# An antibody Fv against B9 domain-containing protein 1

The target was the C2 B9-type domain of Xenopus laevis B9 domain-containing protein 1. The site lay across a face of beta strands and the adjoining loops. Structures and effects on binding alike came from computational prediction, with none measured at the bench.

Target: FLLNVSGQIESAEFPEFDDLYCKYSFVYGHDWAPTSGIEEGISQITSKSQGGKQTLVWNFPVEITFKSTNPYGWPQIVISVYGPDVFGNDVVRGYGAVHLPFTPGRHTRTIPMFVPESS

Starting Fv: VH: QVQLVQSGAEVKKPGSSVKVSCKASGGIFGGYFISWVRQAPGQGLEYLGEVLLIFEIKNYNKKFKGRVTITADKSTSTAYMELSSLRSEDTAVYYCARIDLDVGPDFGAMDYWGQGTMVTVSS VL: DVVMTQSPLSLPVTLGQPASISCRSSQSLLHSDGINLLNWFQQRPGQSPRRLIYKASNRASGVPDRFSGSGSGTDFTLKISRVEAEDVGVYYCMQNLEFPYTFGQGTKLEIK

Numbering runs sequentially along each chain. Binder residues are marked VH or VL, and unmarked residues belong to the target.

## The strand face and its borders

The first candidate was VH Gly31Ala + VH Phe33Trp + VL Tyr101Phe. VH Phe33 had rested on Tyr95, while the glycine grazed Val27 and Val78, and VL Tyr101 grazed Tyr95 and Phe114. The set was expected to reduce affinity relative to the start. The tryptophan lay against Ala97 and VL Phe101 against Phe114. Moving a ring off Tyr95 may have been costly.

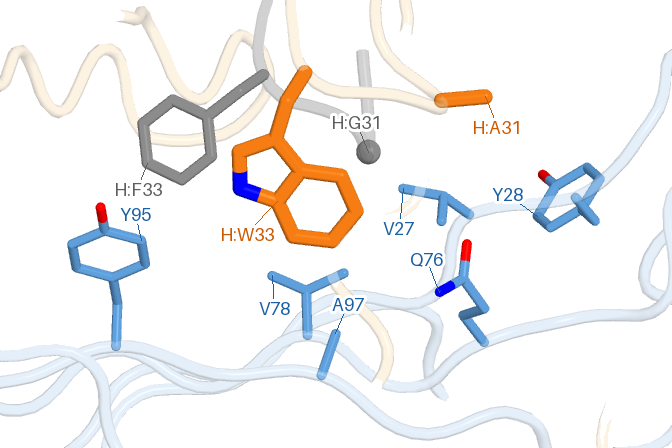
VH Phe33Trp + VH Gly31Ala near Val27, Tyr95 and Ala97, with old side chains gray, new ones orange and target residues blue. The close-ups each come from a single predicted structure, whose polar contacts are dashed; a bond that most other predictions lack is treated as absent in the text.

VH Ile54Leu + VH Tyr112Phe + VL His31Lys replaced an isoleucine against Ser25, a tyrosine skimming Tyr72, and a histidine that met Pro112 and hydrogen-bonded to the Met113 backbone. By the model, this candidate was far less likely to bind. It could not be placed reliably, and no single mutation could be blamed.

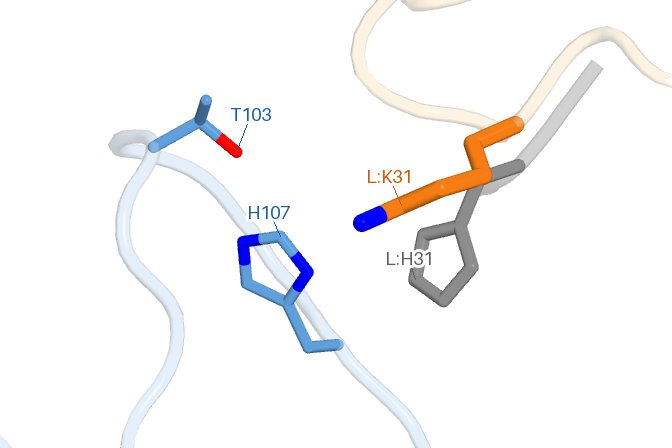
VL His31Lys with Thr103 and His107, the old binder overlaid on the new pose.

In VH Leu101Trp + VH Gly104Asn + VL His31Tyr, the leucine had covered Gly96, Ala97 and Phe114, the glycine had brushed His99, and the histidine had held Pro112 and Met113. The model judged this candidate probably less likely to bind. The asparagine reached His99 and Phe102, but the tryptophan found no stable partner and the Met113 bond disappeared, perhaps outweighing that gain.

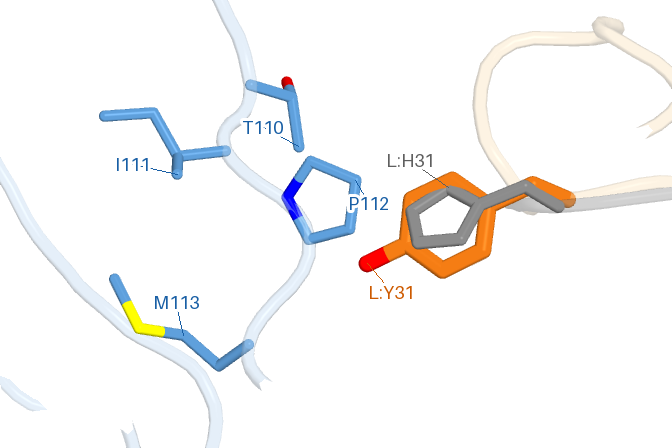
VL His31Tyr beside Pro112 and Met113.

VH Leu52Trp enlarged a side chain resting on Tyr95. It was expected to reduce affinity sharply. No dependable complex emerged, suggesting too little room for an indole ring.

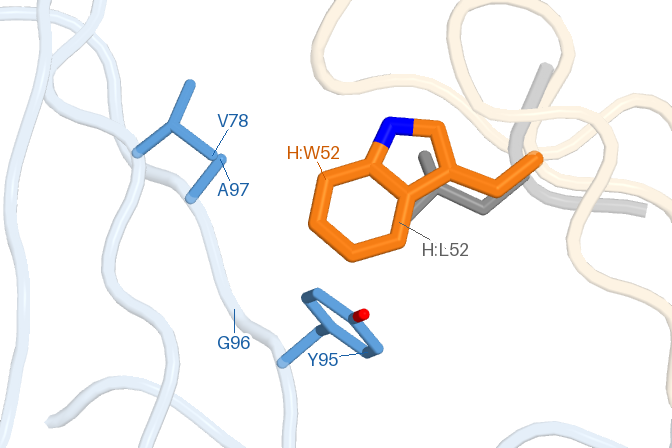
VH Leu52Trp with Val78, Tyr95 and Ala97.

VH Phe107Trp changed the ring lying against Pro71, Trp74 and Phe102. Binding became much less likely in the model, and the Fv's position was uncertain. Staying aromatic apparently did not compensate for the different size and shape.

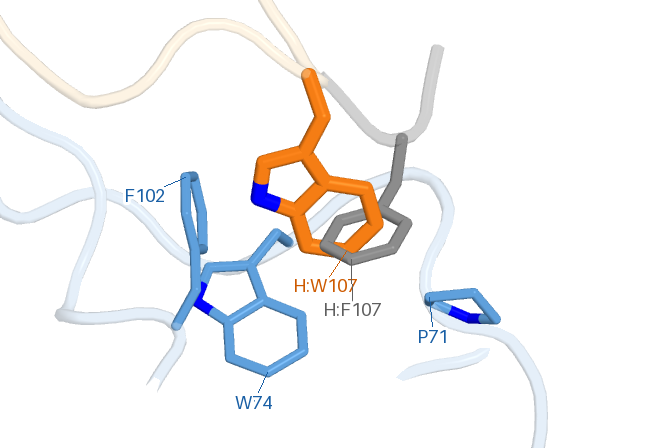
VH Phe107Trp with Pro71, Trp74 and Phe102.

VH Gly31Phe + VH Ile54Thr + VH Leu101His altered the glycine near Val27 and Val78, the isoleucine on Ser25, and the leucine over Gly96, Ala97 and Phe114. A large loss of affinity was predicted, without a trustworthy pose. Either added bulk or added polarity could have disturbed this largely nonpolar packing.

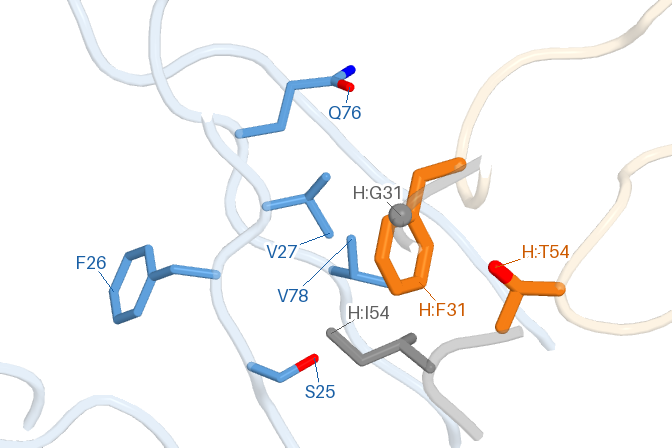
VH Gly31Phe + VH Ile54Thr near Ser25, Val27 and Val78.

## VH CDR3 and CDR2

VH Asp106Tyr replaced an aspartate that had no lasting target contact. It was expected to enhance affinity, and this candidate became the current lead. The tyrosine had no stable partner either, but the Fv shifted: VH Asp102 hydrogen-bonded to Gln76, VH Pro105 met Phe114 and VL Phe99 met Pro116, while VL contacts with Pro112 lapsed. The benefit was presumably indirect, through loop shape or charge.

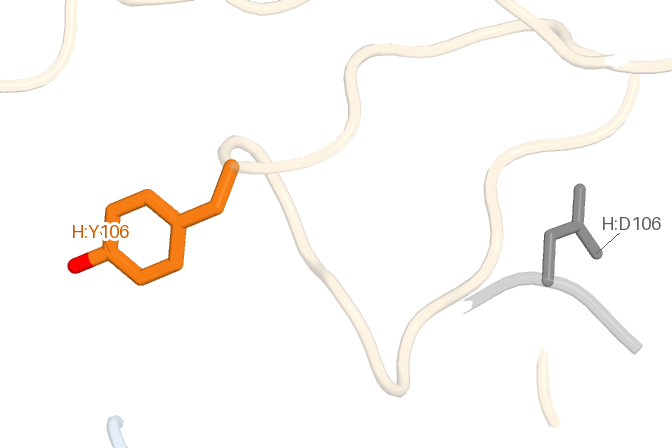
VH Asp106Tyr, with no target residue near enough to draw.

VH Phe55Thr, made on the new lead, exchanged a ring spanning Lys23, Tyr24, Ser25, Val78, Ile79 and Ser80. The model found it far less likely to bind and gave no reliable placement. Threonine was probably too small to bridge those strands.

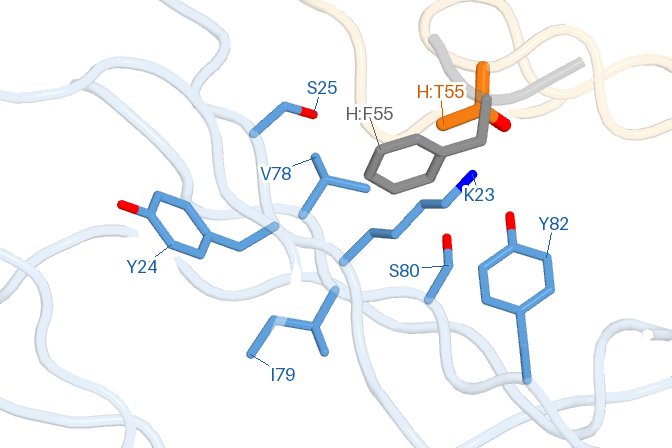
VH Phe55Thr with Lys23 to Ser25 and Val78 to Ser80.

## Around Val27 and Pro116

VH Phe29Ser + VH Gly31Ala + VL Phe99Tyr changed VH residues lightly touching Val27 and the VL ring on Pro116. Together they were expected to reduce affinity. The serine bonded to the Tyr28 backbone, the alanine met Val78 and the tyrosine kept Pro116. However, VH Phe55 left Ile79 and VH Ile57 left Tyr95, so central packing may have been traded for peripheral contacts.

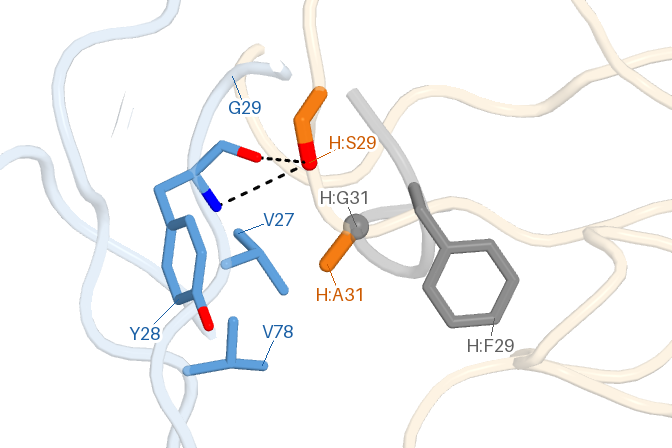
VH Phe29Ser + VH Gly31Ala near Val27, Tyr28 and Val78.

VH Phe29Tyr added a hydroxyl to the ring grazing Val27. This candidate was less likely to bind, by the model. The tyrosine settled against Val27 to Gly29 and Gly73 to Gln76, with backbone hydrogen bonds, but VH Asn59 lost Pro116 and VH Leu101 lost Ala97. Those losses may have mattered more.

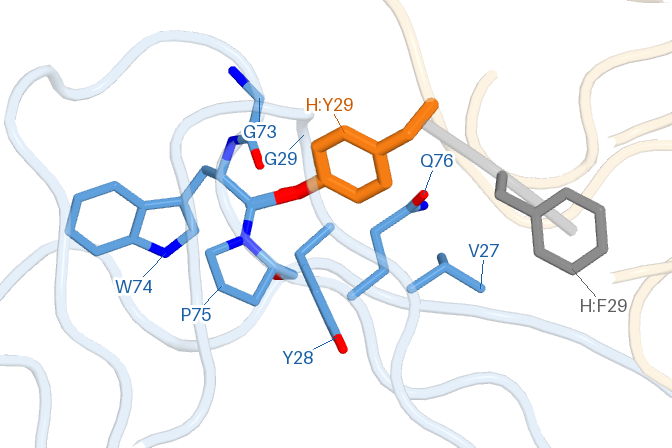
VH Phe29Tyr with Val27 to Gly29 and Gly73 to Gln76.

VH Ile57Met swapped a branched side chain on Val92 and Tyr95 for a longer, flexible one. Predicted affinity fell steeply, and the arrangement of the complex was doubtful. The spot seemed to need isoleucine's shape as well as its hydrophobicity.

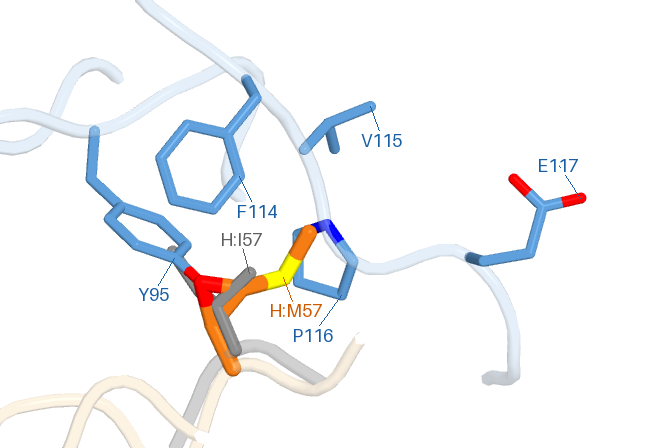
VH Ile57Met with Tyr95, Phe114 and Pro116.

VH Gly26Tyr put a ring where glycine had skimmed His30. It was expected to reduce affinity. The tyrosine and the VH amino terminus engaged Tyr72, while VH Asn59 again lost Pro116 and VH Leu101 lost Ala97. An added grip at the edge may have drawn the Fv off its main site.

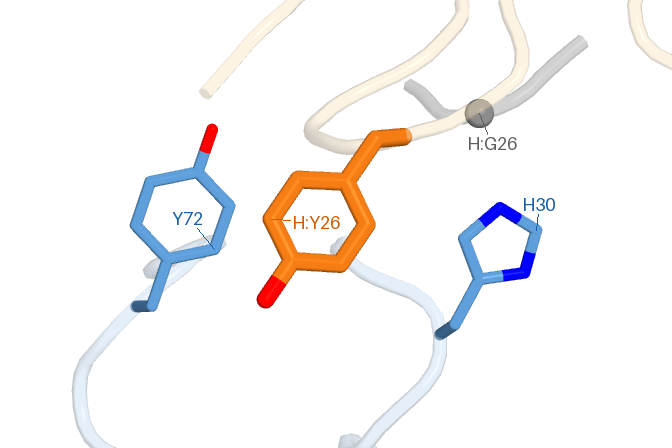
VH Gly26Tyr with His30 and Tyr72.

## Around His99, Glu117 and Tyr28

In VH Asp102Gly + VH Val103Asp + VL Glu98Gln, the original aspartate had hydrogen-bonded to Gln76 and His99, the valine had lacked a stable partner, and the glutamate had sat near the like-charged Glu117. The combination was expected to enhance affinity and became the current lead. VH Asp103 lay against Val98 and bonded to both the side chain and backbone of His99. A better-placed carboxylate, a more flexible loop and less repulsion from Glu117 were all plausible contributors, though none was tested alone.

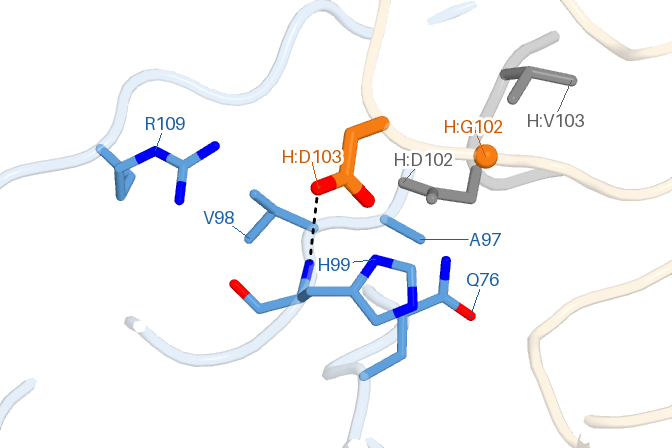
VH Val103Asp + VH Asp102Gly near Gln76, Val98 and His99.

VH Gly26Phe + VH Phe29Lys + VH Phe33Met replaced a glycine now without steady contact, a ring on Tyr28 to His30, and a ring on Tyr95. Expected affinity was about unchanged, so the lead stayed. In a shifted pose, the lysine formed a salt bridge with Glu39, the methionine only brushed Tyr95, and VH Phe26 found no partner. Gains and losses may have cancelled.

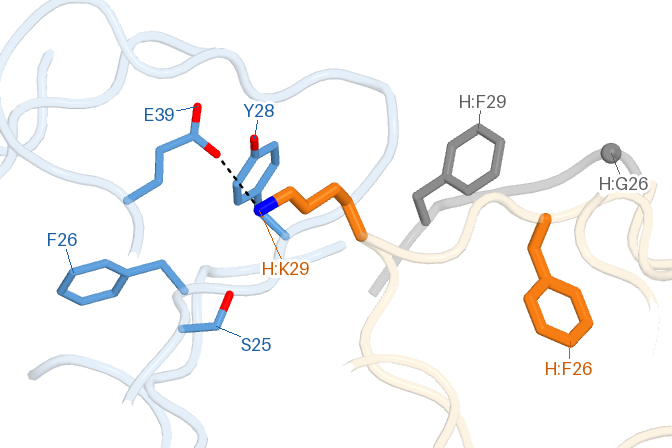
VH Phe29Lys + VH Gly26Phe with Tyr28 and Glu39.

VH Ile54Val + VH Ile99Thr + VL Phe99Tyr altered, respectively, a residue on Ser25, Val27 and Val78, one without lasting contact, and the ring on Pro116. By the model, the candidate was slightly more likely to bind, and it became the current lead. The valine kept Val27 and Val78, VL Tyr99 added a backbone-to-backbone hydrogen bond with Glu117, VH Asp103 bonded to Gln76, and VL His31 and VL Leu37 reached Phe114. The small gain may have reflected better overall seating.

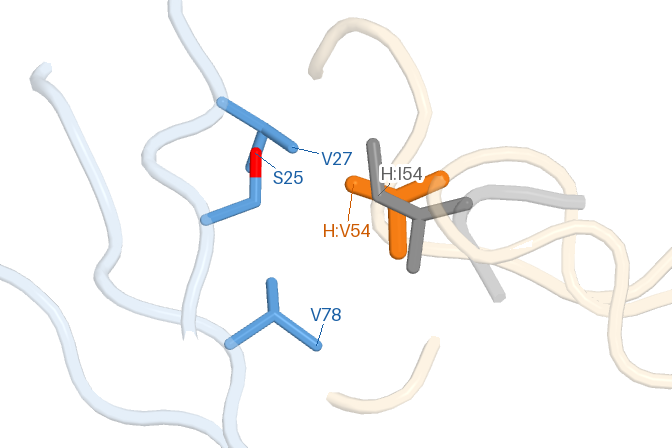
VH Ile54Val with Ser25, Val27 and Val78.

VL Tyr99Phe reverted the residue that lay on Pro116 and bonded to Glu117. Binding was predicted to be about as likely, and the lead kept its tyrosine. The pose moved, leaving the phenylalanine just brushing Phe114 and Glu117. The hydroxyl therefore seemed unlikely to explain the preceding gain.

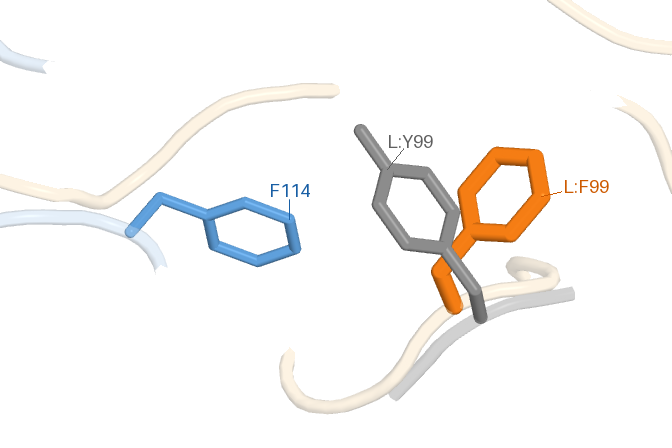
VL Tyr99Phe beside Phe114.

VH Phe29Tyr was then made on this lead, where the ring rested on Tyr28. It was expected to leave affinity much the same and was not kept. The tyrosine covered Tyr28 to His30, while VH Asp103 lost its bond to Gln76. Given its earlier predicted penalty, this mutation's effect apparently depended on the surrounding design.

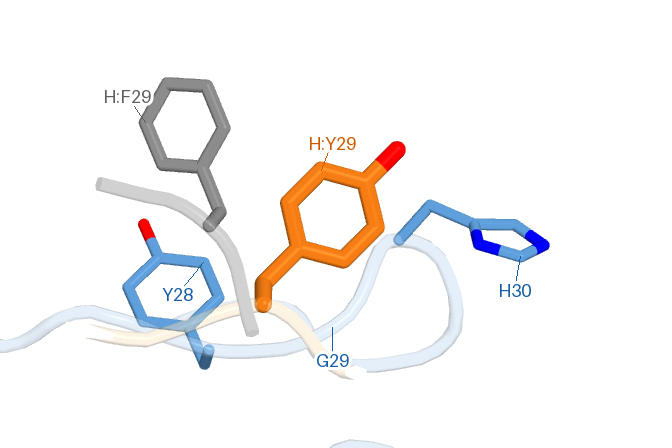
VH Phe29Tyr with Tyr28, Gly29 and His30.

## The whole interface

The best design carried VH Ile54Val + VH Ile99Thr + VH Asp102Gly + VH Val103Asp + VH Asp106Tyr + VL Glu98Gln + VL Phe99Tyr. It was far more likely to bind than the start, by the model, and its interface was predicted with confidence.

Final Fv: VH: QVQLVQSGAEVKKPGSSVKVSCKASGGIFGGYFISWVRQAPGQGLEYLGEVLLVFEIKNYNKKFKGRVTITADKSTSTAYMELSSLRSEDTAVYYCARTDLGDGPYFGAMDYWGQGTMVTVSS VL: DVVMTQSPLSLPVTLGQPASISCRSSQSLLHSDGINLLNWFQQRPGQSPRRLIYKASNRASGVPDRFSGSGSGTDFTLKISRVEAEDVGVYYCMQNLQYPYTFGQGTKLEIK

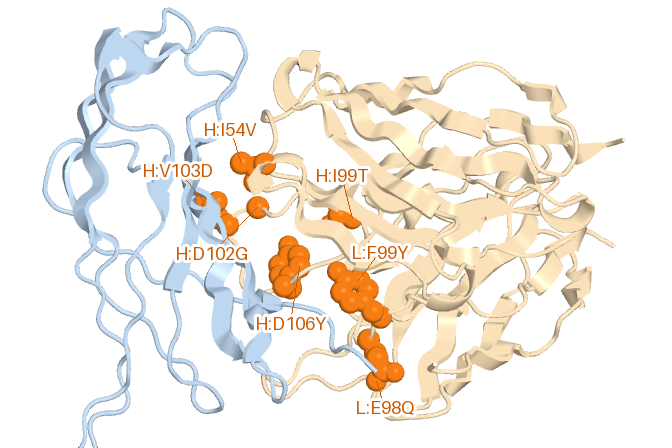
The final complex, with the target pale blue, the binder pale orange and side chains differing from the start as orange spheres.

The predictions favored closely fitted hydrophobic residues on the strands: VH Phe55 across Lys23 to Ser25 and Val78 to Ser80, VH Val54 on Val27 and Val78, VH Leu101 on Ala97, and VH Phe33, VH Leu52 and VH Ile57 around Tyr95. Rings suited the adjoining loop, with VH Phe107 and VL His31 on Phe114, and VL Tyr99 and VL Tyr101 on Pro116. Tyrosine was preferred to aspartate at VH 106. Also favored, as a set, were an aspartate at VH 103 bonding to His99, a glycine before it, and a neutral VL 98 beside Glu117.

The predictions argued against tryptophan at VH 52 or VH 107, a small polar residue at VH 55, methionine at VH 57, and new VH CDR1 contacts that came at the expense of central packing.